User: What is the target?

Expert: It is a stress-response A/B barrel domain-containing protein from Micrococcales, possibly just one domain of it.

User: Here are the sequences.

Target: MIAHVAVFTFGPEMTEERTEALAVELRAMALRIPSIKRYTAGPNLRMRPGGADFGVVAVLEDQAGIDAYLDSPDHVDLVTTSIAPFLVQRQAVQVELPDDWAPLWEG

Starting minibinder: GDMDEIVRLLDEALARDEPDEALDRRIARLLKEAQERYRGSREDPDVRAFLEAIQARGNALVAKRPAEFDRNPAFKAMVVQVFRVVYVLQGGQ

The predicted pose of the binder on its target:
Amino acid sequence: MIAHVAVFTFGPEMTEERTEALAVELRAMALRIPSIKRYTAGPNLRMRPGGADFGVVAVLEDQAGIDAYLDSPDHVDLVTTSIAPFLVQRQAVQVELPDDWAPLWEG
Amino acid sequence: GDMDEIVRLLDEALARDEPDEALDRRIARLLKEAQERYRGSREDPDVRAFLEAIQARGNALVAKRPAEFDRNPAFKAMVVQVFRVVYVLQGGQ
């Protein structure tokens, strides 16, 4: 399986209210895209200084799943309405999730 | 051509003191037509320059008029259409 990880840095017009709405909208969108196996999105928790403003982690099976997600009309509409107008920088990566991906520690 | 006309109209929208619904709707319509006309043409240097030019204007419009983006449907639709053209013609980056 594949993890698609995206991070965003926003300009000053990306208010806290818009950021919270984006997280809600992204999670709702993910429920409408069958290729997405797991999904989370939200503002940077700022547990350490620096870094981007917002993150997305999506789990998909393969290349076809990635394409179905990123090219979905729901995703295109949300990106162009709620992300791109406020975006300063985006970085993204797809990394392999191993078949035996399990907790390293019991608790 | 149509690319130069769109950029000039975006510059007009940016220069105005207040949004103009008729201008914004016209820009949105021309952008939708351009999206279809230039689909798959991301390697064309004129199209790449056009995408950079309209993206810069879209960013400037949001920065100049953040309240209008929330409250003015014609203005919002025009700006969203700028970013939609950029996203779609660059292959969904």

Where do they meet?

Expert: The binder lies along the target's helix around Thr80 and the following loop, Ala84 to Leu87, with the target's Glu13, Arg18 and Arg90 at the edges. Every structure and binding outcome here is predicted, and none is measured. Each step mutates the best design so far, called the template.

User: The binder's Val62 rests against the target's Glu13 and Phe86, while its Ala63 grazes Glu13. Could alanine in place of Val62, with isoleucine in place of Ala63, cost the binder some grip?

Expert: Yes, the predicted grip loosens, so the template stays. Ala62 touches only the target's Pro85, and Ile63 meets its Glu13. Losing nonpolar cover on the target's Phe86 may be the cost, though the mutations are not separated.

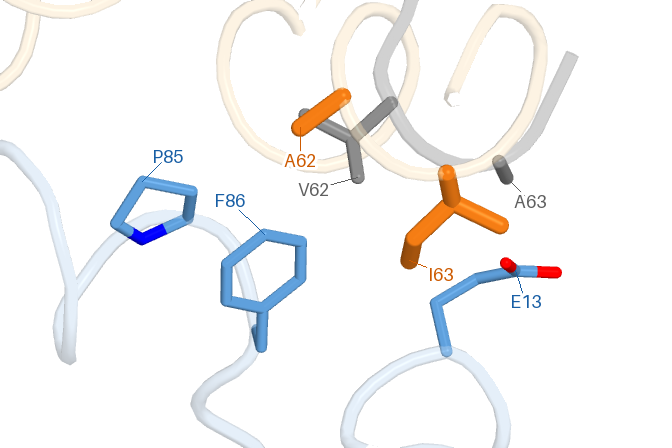
Alanine in place of Val62 and isoleucine in place of Ala63 near the target's Glu13, Pro85 and Phe86, with old side chains gray, new ones orange and target residues blue. In every panel, a dashed line is a polar contact in that particular model; the text follows the consensus of the predictions, so the two can differ.

User: The binder's Phe69 lies on the target's Pro85 and Phe86, near Val62's contacts. Should I expect leucine in place of Val62, with tyrosine in place of Phe69, to leave binding intact or change it?

Expert: Leave it intact, by prediction, and neither is kept. Leu62 covers the target's Pro85 and Phe86, while Tyr69 keeps Phe86 and hydrogen-bonds to the target's Thr81 backbone. The binder's Tyr87 loses its bond to the target's Leu70 backbone, so gains and losses may cancel.

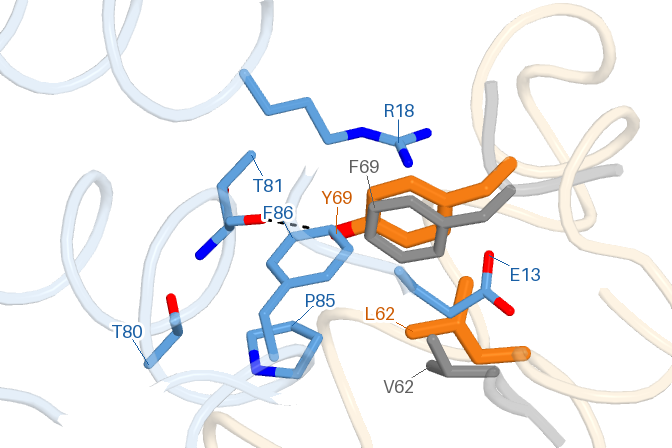
Tyrosine in place of Phe69 and leucine in place of Val62, near the target's Thr81, Pro85 and Phe86.

User: The binder's Asp70 forms a salt bridge with the target's Arg18. Its Tyr87 hydrogen-bonds to the target's His75 and Leu70 backbone and lies against Val76, Val79 and Thr80. Can I order tryptophan in place of Asp70, with methionine in place of Tyr87, without worrying about losing binding?

Expert: No, predicted binding drops. Trp70 hydrogen-bonds to the target's Glu13 and touches its Arg18 and Phe86, but the charge pairing is gone. Met87 retains only the target's valines. Either loss could be responsible.

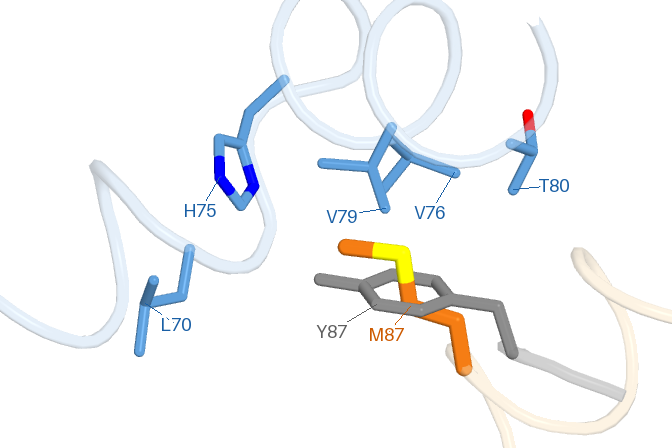
Methionine in place of Tyr87, beside the target's Leu70, His75, Val76, Val79 and Thr80.

User: The binder's Asn59 brushes the target's Ala84, and its Phe83 sits on Ala84 and Pro85. Could tryptophan in place of Asn59, with tyrosine in place of Phe83, cost some grip?

Expert: Yes, the modelled grip loosens. Trp59 hydrogen-bonds to the target's Ala84 backbone, and Tyr83 adds the target's Thr80 to the old contacts. These gains do not explain the decline, though burying an unpartnered hydroxyl might.

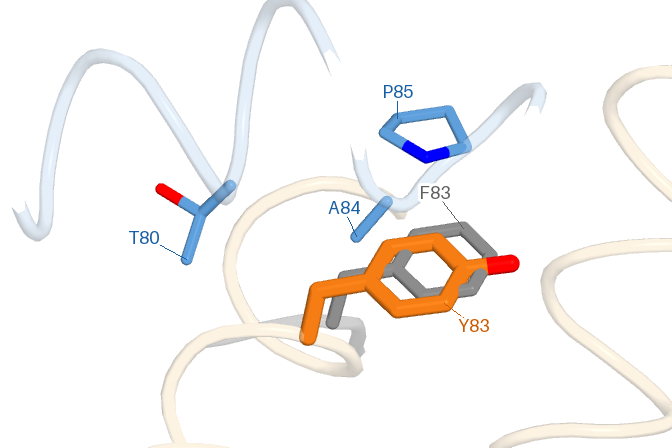
Tyrosine in place of Phe83, beside the target's Thr80, Ala84 and Pro85.

User: The binder's Pro66 touches the target's Glu13, and its Arg84 pairs with the target's Asp77 and leans on Thr80. Should I expect leucine in place of both Pro66 and Arg84 to change binding?

Expert: Yes, predicted binding becomes much worse. No reliable bound arrangement emerges, so there are no new contacts to read. The pair removes both a rigid proline and a salt bridge, and this step cannot apportion the blame.

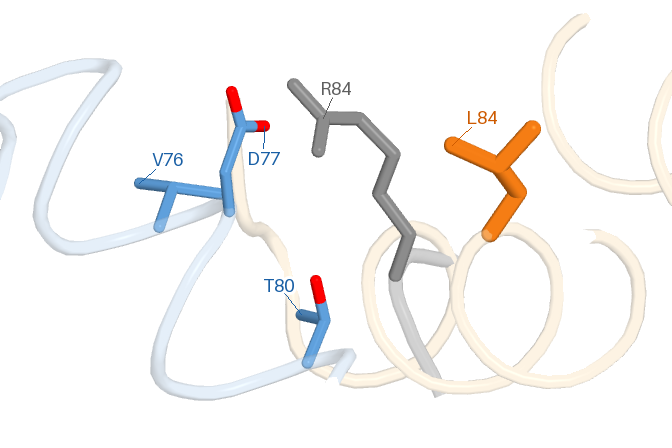
Leucine in place of Arg84, overlaid on the template's pose near the target's Val76, Asp77 and Thr80.

User: Can I safely order leucine in place of Tyr87 alone, given that tyrosine's hydrogen bonds and packing along the target's helix?

Expert: Yes, predicted binding holds steady, and the template is unchanged. Leu87 gives up the hydrogen bonds but still covers the target's Val76, Val79 and Thr80. Nonpolar contact therefore seems to be this position's main contribution.

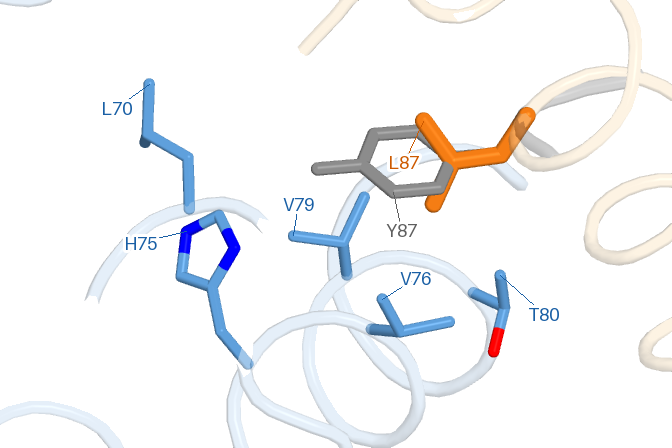
Leucine in place of Tyr87, beside the target's Leu70, His75, Val76, Val79 and Thr80.

User: The binder's Val80 nestles against the target's Thr80 and Thr81. Could leucine in place of Val80 cost some grip?

Expert: Yes, the predicted grip loosens sharply. Leu80 keeps only the target's Thr81, and the binder's Val62 comes off the target's Phe86. The longer side chain probably overfills a tight space and shifts the binder.

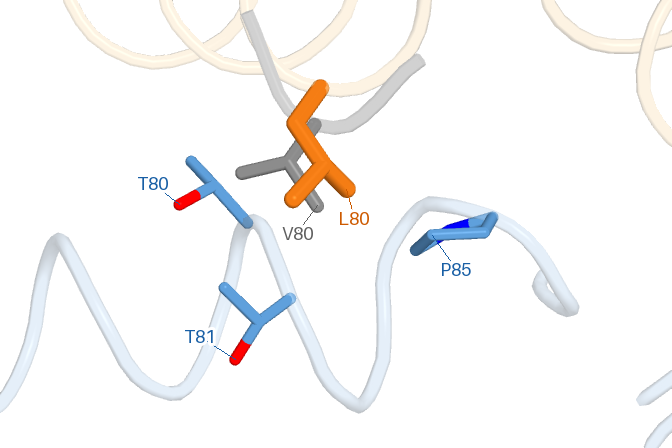
Leucine in place of Val80, near the target's Thr80, Thr81 and Pro85.

User: The binder's Arg39 sits in a loop with no lasting target contact. Should I expect serine in place of Arg39 to leave binding intact?

Expert: Yes, it is predicted to stay intact, with no gain to carry forward. Ser39 also stays clear of the target, which probably explains the indifference.

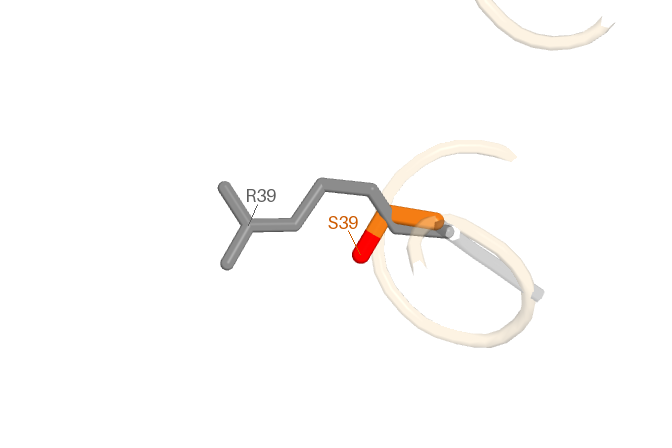
Serine in place of Arg39, with no target residue close enough to draw.

User: The binder's terminal Gln93 hydrogen-bonds through its backbone to the target's Arg90. Can I order aspartate in place of Gln93 without losing binding?

Expert: Yes, computed binding holds steady, and the template keeps glutamine. Asp93 makes the same backbone bond and forms no salt bridge, so the side chain seems to matter little.

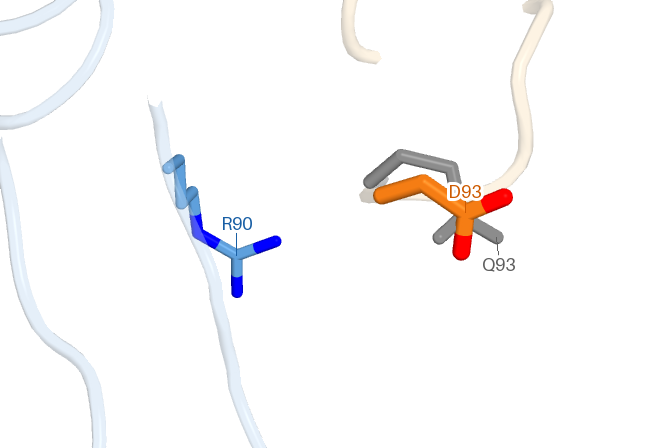
Aspartate in place of Gln93, beside the target's Arg90.

User: The binder's Val62 and Phe83 both touch the target's loop, at Phe86 and at Ala84 and Pro85 respectively. Could asparagine in place of Val62, with valine in place of Phe83, cost some grip?

Expert: Yes, the predicted grip loosens greatly, with no dependable placement of the binder. One mutation adds polarity and the other removes a large ring, so together they plausibly strip this loop of nonpolar cover.

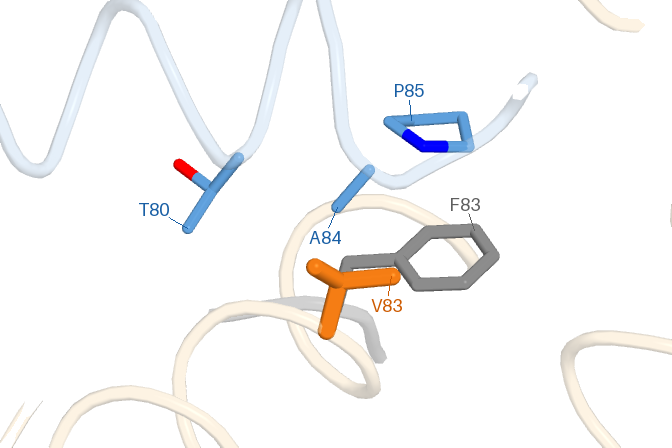
Valine in place of Phe83, near the target's Thr80, Ala84 and Pro85.

User: Should I expect tyrosine in place of Arg84, which contacts the target's Asp77 and Thr80, to leave binding intact or change it?

Expert: Change it for the worse, in the prediction. Tyr84 lies against the target's Val76 and Thr80 with no salt bridge. The lost charge pairing or an awkward fit of the ring could account for that.

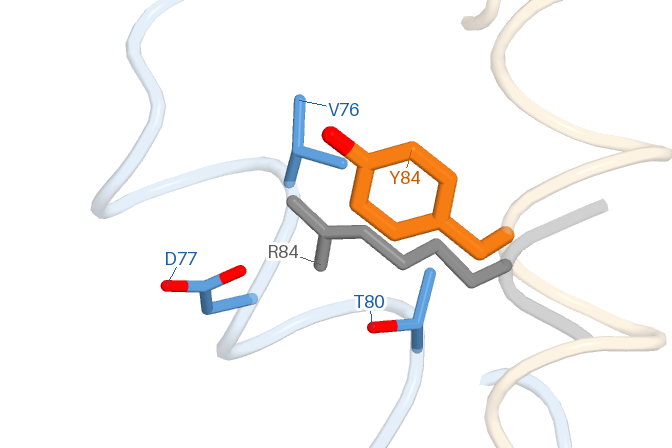
Tyrosine in place of Arg84, near the target's Val76, Asp77 and Thr80.

User: The binder's Gly92, in its tail, has no regular target contact. Can I order tryptophan in place of Gly92 without worry?

Expert: Yes, predicted binding improves, and this becomes the template. Trp92 settles among the target's Phe8, Val79, Ile83, Leu87 and Arg90, although the binder's Arg84 leaves the target's Thr80. The broad ring probably fills a largely hydrophobic hollow that glycine leaves empty.

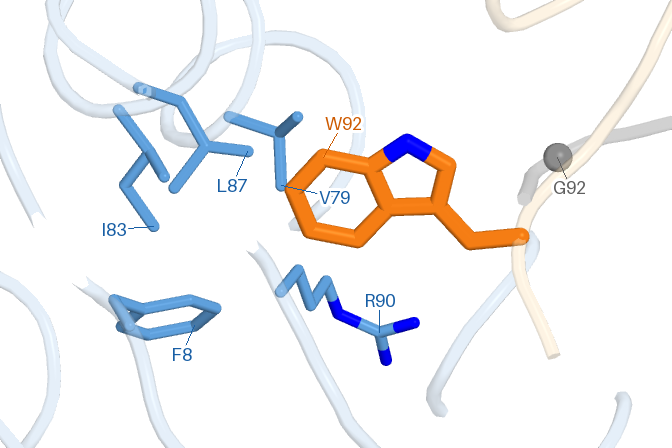
Tryptophan in place of Gly92, among the target's Phe8, Val79, Ile83, Leu87 and Arg90.

User: Now Trp92 occupies that hollow, and the binder's Arg84 contacts only the target's Asp77. Could valine in place of Arg84, with tyrosine in place of Trp92, cost some grip?

Expert: No, the modelled grip stays as before, and neither is adopted. Val84 touches the target's Thr80. Tyr92 lies against the target's Leu70, His75, Val79 and Arg90, hydrogen-bonding to that arginine. The binder's Asn59 also gains bonds to the target's Ala84 and Pro85 backbone, which may offset the lost salt bridge.

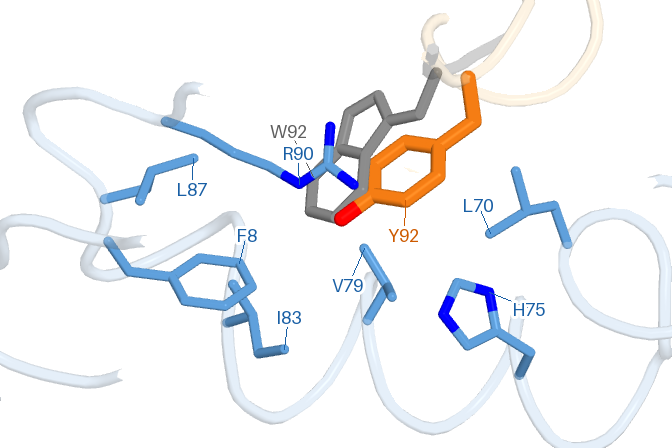
Tyrosine in place of Trp92, near the target's Leu70, His75, Val79 and Arg90.

User: Should I expect valine in place of Pro66, which touches the target's Glu13, to leave binding intact?

Expert: No, predicted binding is far worse, and no trustworthy complex forms. Proline restricts the backbone and may set the shape of the binder's fourth helix. That would also fit the earlier result with leucine here.

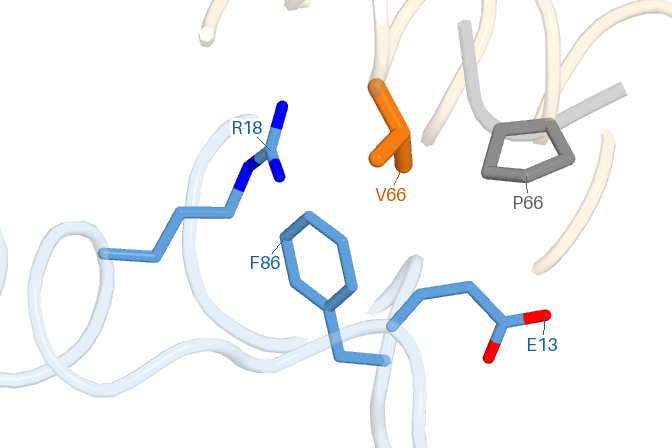
Valine in place of Pro66, near the target's Glu13, Arg18 and Phe86.

User: Can I order leucine in place of Arg84 alone, giving up its salt bridge to the target's Asp77, without losing binding?

Expert: Yes, predicted binding holds steady, and the template retains arginine. Leu84 touches the target's Thr80, and the binder's Asn59 again bonds to the target's Ala84 and Pro85 backbone. The salt bridge looks dispensable here. This points to Pro66 in the earlier double leucine step, although that template lacked Trp92.

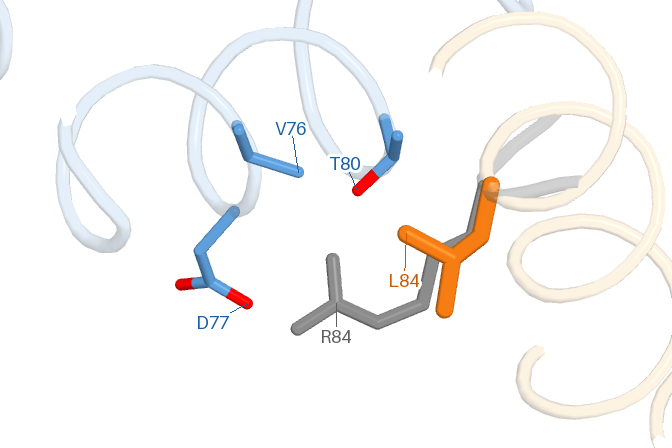
Leucine in place of Arg84, near the target's Val76, Asp77 and Thr80.

User: The binder's Asn59 only skims the target's Ala84 and Pro85, while its Phe69 covers Pro85 and Phe86. Could histidine in place of Asn59, with tyrosine in place of Phe69, cost some grip?

Expert: No, the predicted grip tightens, and both join the template. His59 hydrogen-bonds to the target's backbone at Ala84 and Leu87 and rests on Pro85. Tyr69 keeps the ring's contacts and bonds to the target's Thr81 backbone. Both seem to satisfy exposed backbone groups, but neither is tested alone, and Tyr69 gives no net gain in the earlier pairing with Leu62.

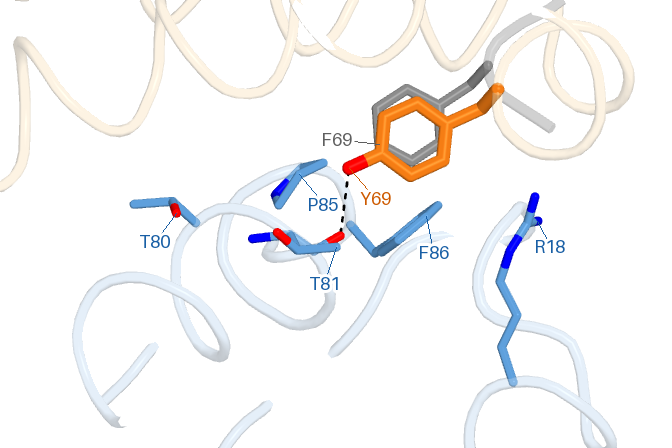
Tyrosine in place of Phe69, near the target's Thr81, Pro85 and Phe86.

User: The binder's own Val79 hardly reaches the target's Pro85. Should I expect alanine in place of Val79 to change binding?

Expert: No, predicted binding stays intact, and valine remains. Ala79 has no persistent target contact. The binder's Val62 loses the target's Glu13 and its Trp92 loses the target's His75, suggesting that these contacts are marginal.

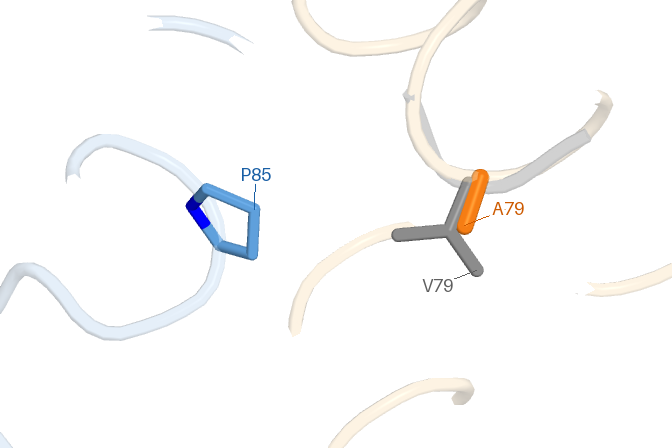
Alanine in place of the binder's Val79, near the target's Pro85.

User: Beside that peripheral valine, the binder's Phe83 now covers the target's Thr80, Ala84 and Pro85. Can I order methionine in place of Val79, with tyrosine in place of Phe83, without worry?

Expert: No, predicted binding drops steeply. Met79 stays off the target, Tyr83 keeps the same partners, and the binder's Val62 loses the target's Glu13. The contacts hardly explain so large a fall. Both steps with Tyr83 fare poorly, casting suspicion on its hydroxyl, though each includes another mutation.

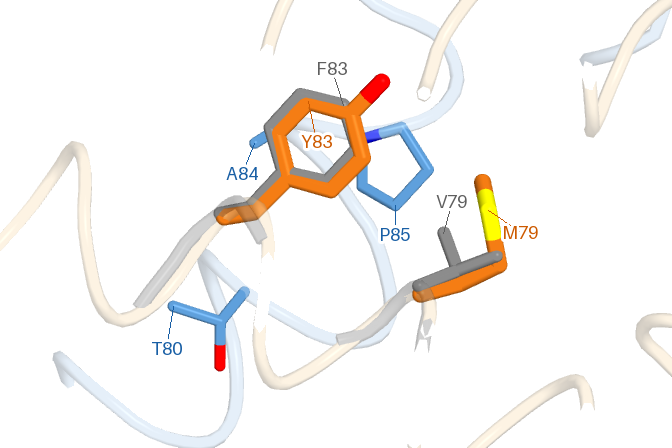
Tyrosine in place of Phe83 and methionine in place of the binder's Val79, near the target's Thr80, Ala84 and Pro85.

User: Which design comes out best?

Expert: The template carrying His59, Tyr69 and Trp92, which has a confidently modelled interface and is predicted to bind far better than the start.

Its sequence: GDMDEIVRLLDEALARDEPDEALDRRIARLLKEAQERYRGSREDPDVRAFLEAIQARGHALVAKRPAEYDRNPAFKAMVVQVFRVVYVLQGWQ

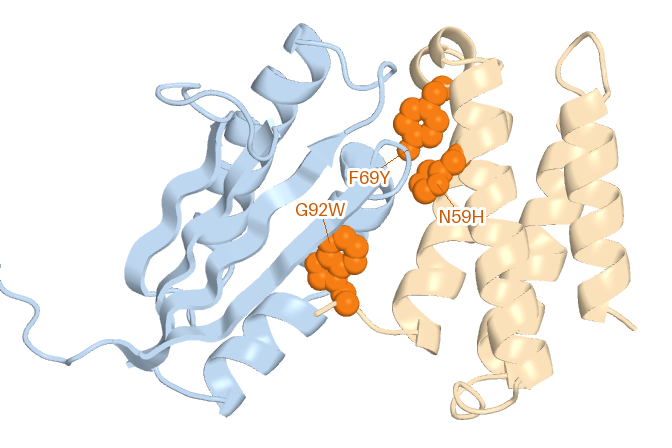
The whole final complex, with the target pale blue, the binder pale orange and side chains that differ from the start as orange spheres.

User: What does this target want from a binder?

Expert: The predictions favor nonpolar cover on the target's helix and adjoining loop. On the binder, that means compact Val80 against the target's threonines, Phe83 over its Ala84 and Pro85, valine or perhaps leucine at 62, and tyrosine or leucine at 87. They also favor a large aromatic at binder position 92, near the target's Val79 and Arg90, and His59 with Tyr69 to hydrogen-bond to the target's backbone.

The binder's Asp70 suits the target's Arg18, though its value is not isolated. Binder positions 39 and 93 appear tolerant, and Arg84 can yield to leucine with Trp92 present. The predictions argue against replacing Pro66, lengthening Val80 or putting tyrosine at 84 and, less certainly, against small or polar residues at 62 and any departure from phenylalanine at 83.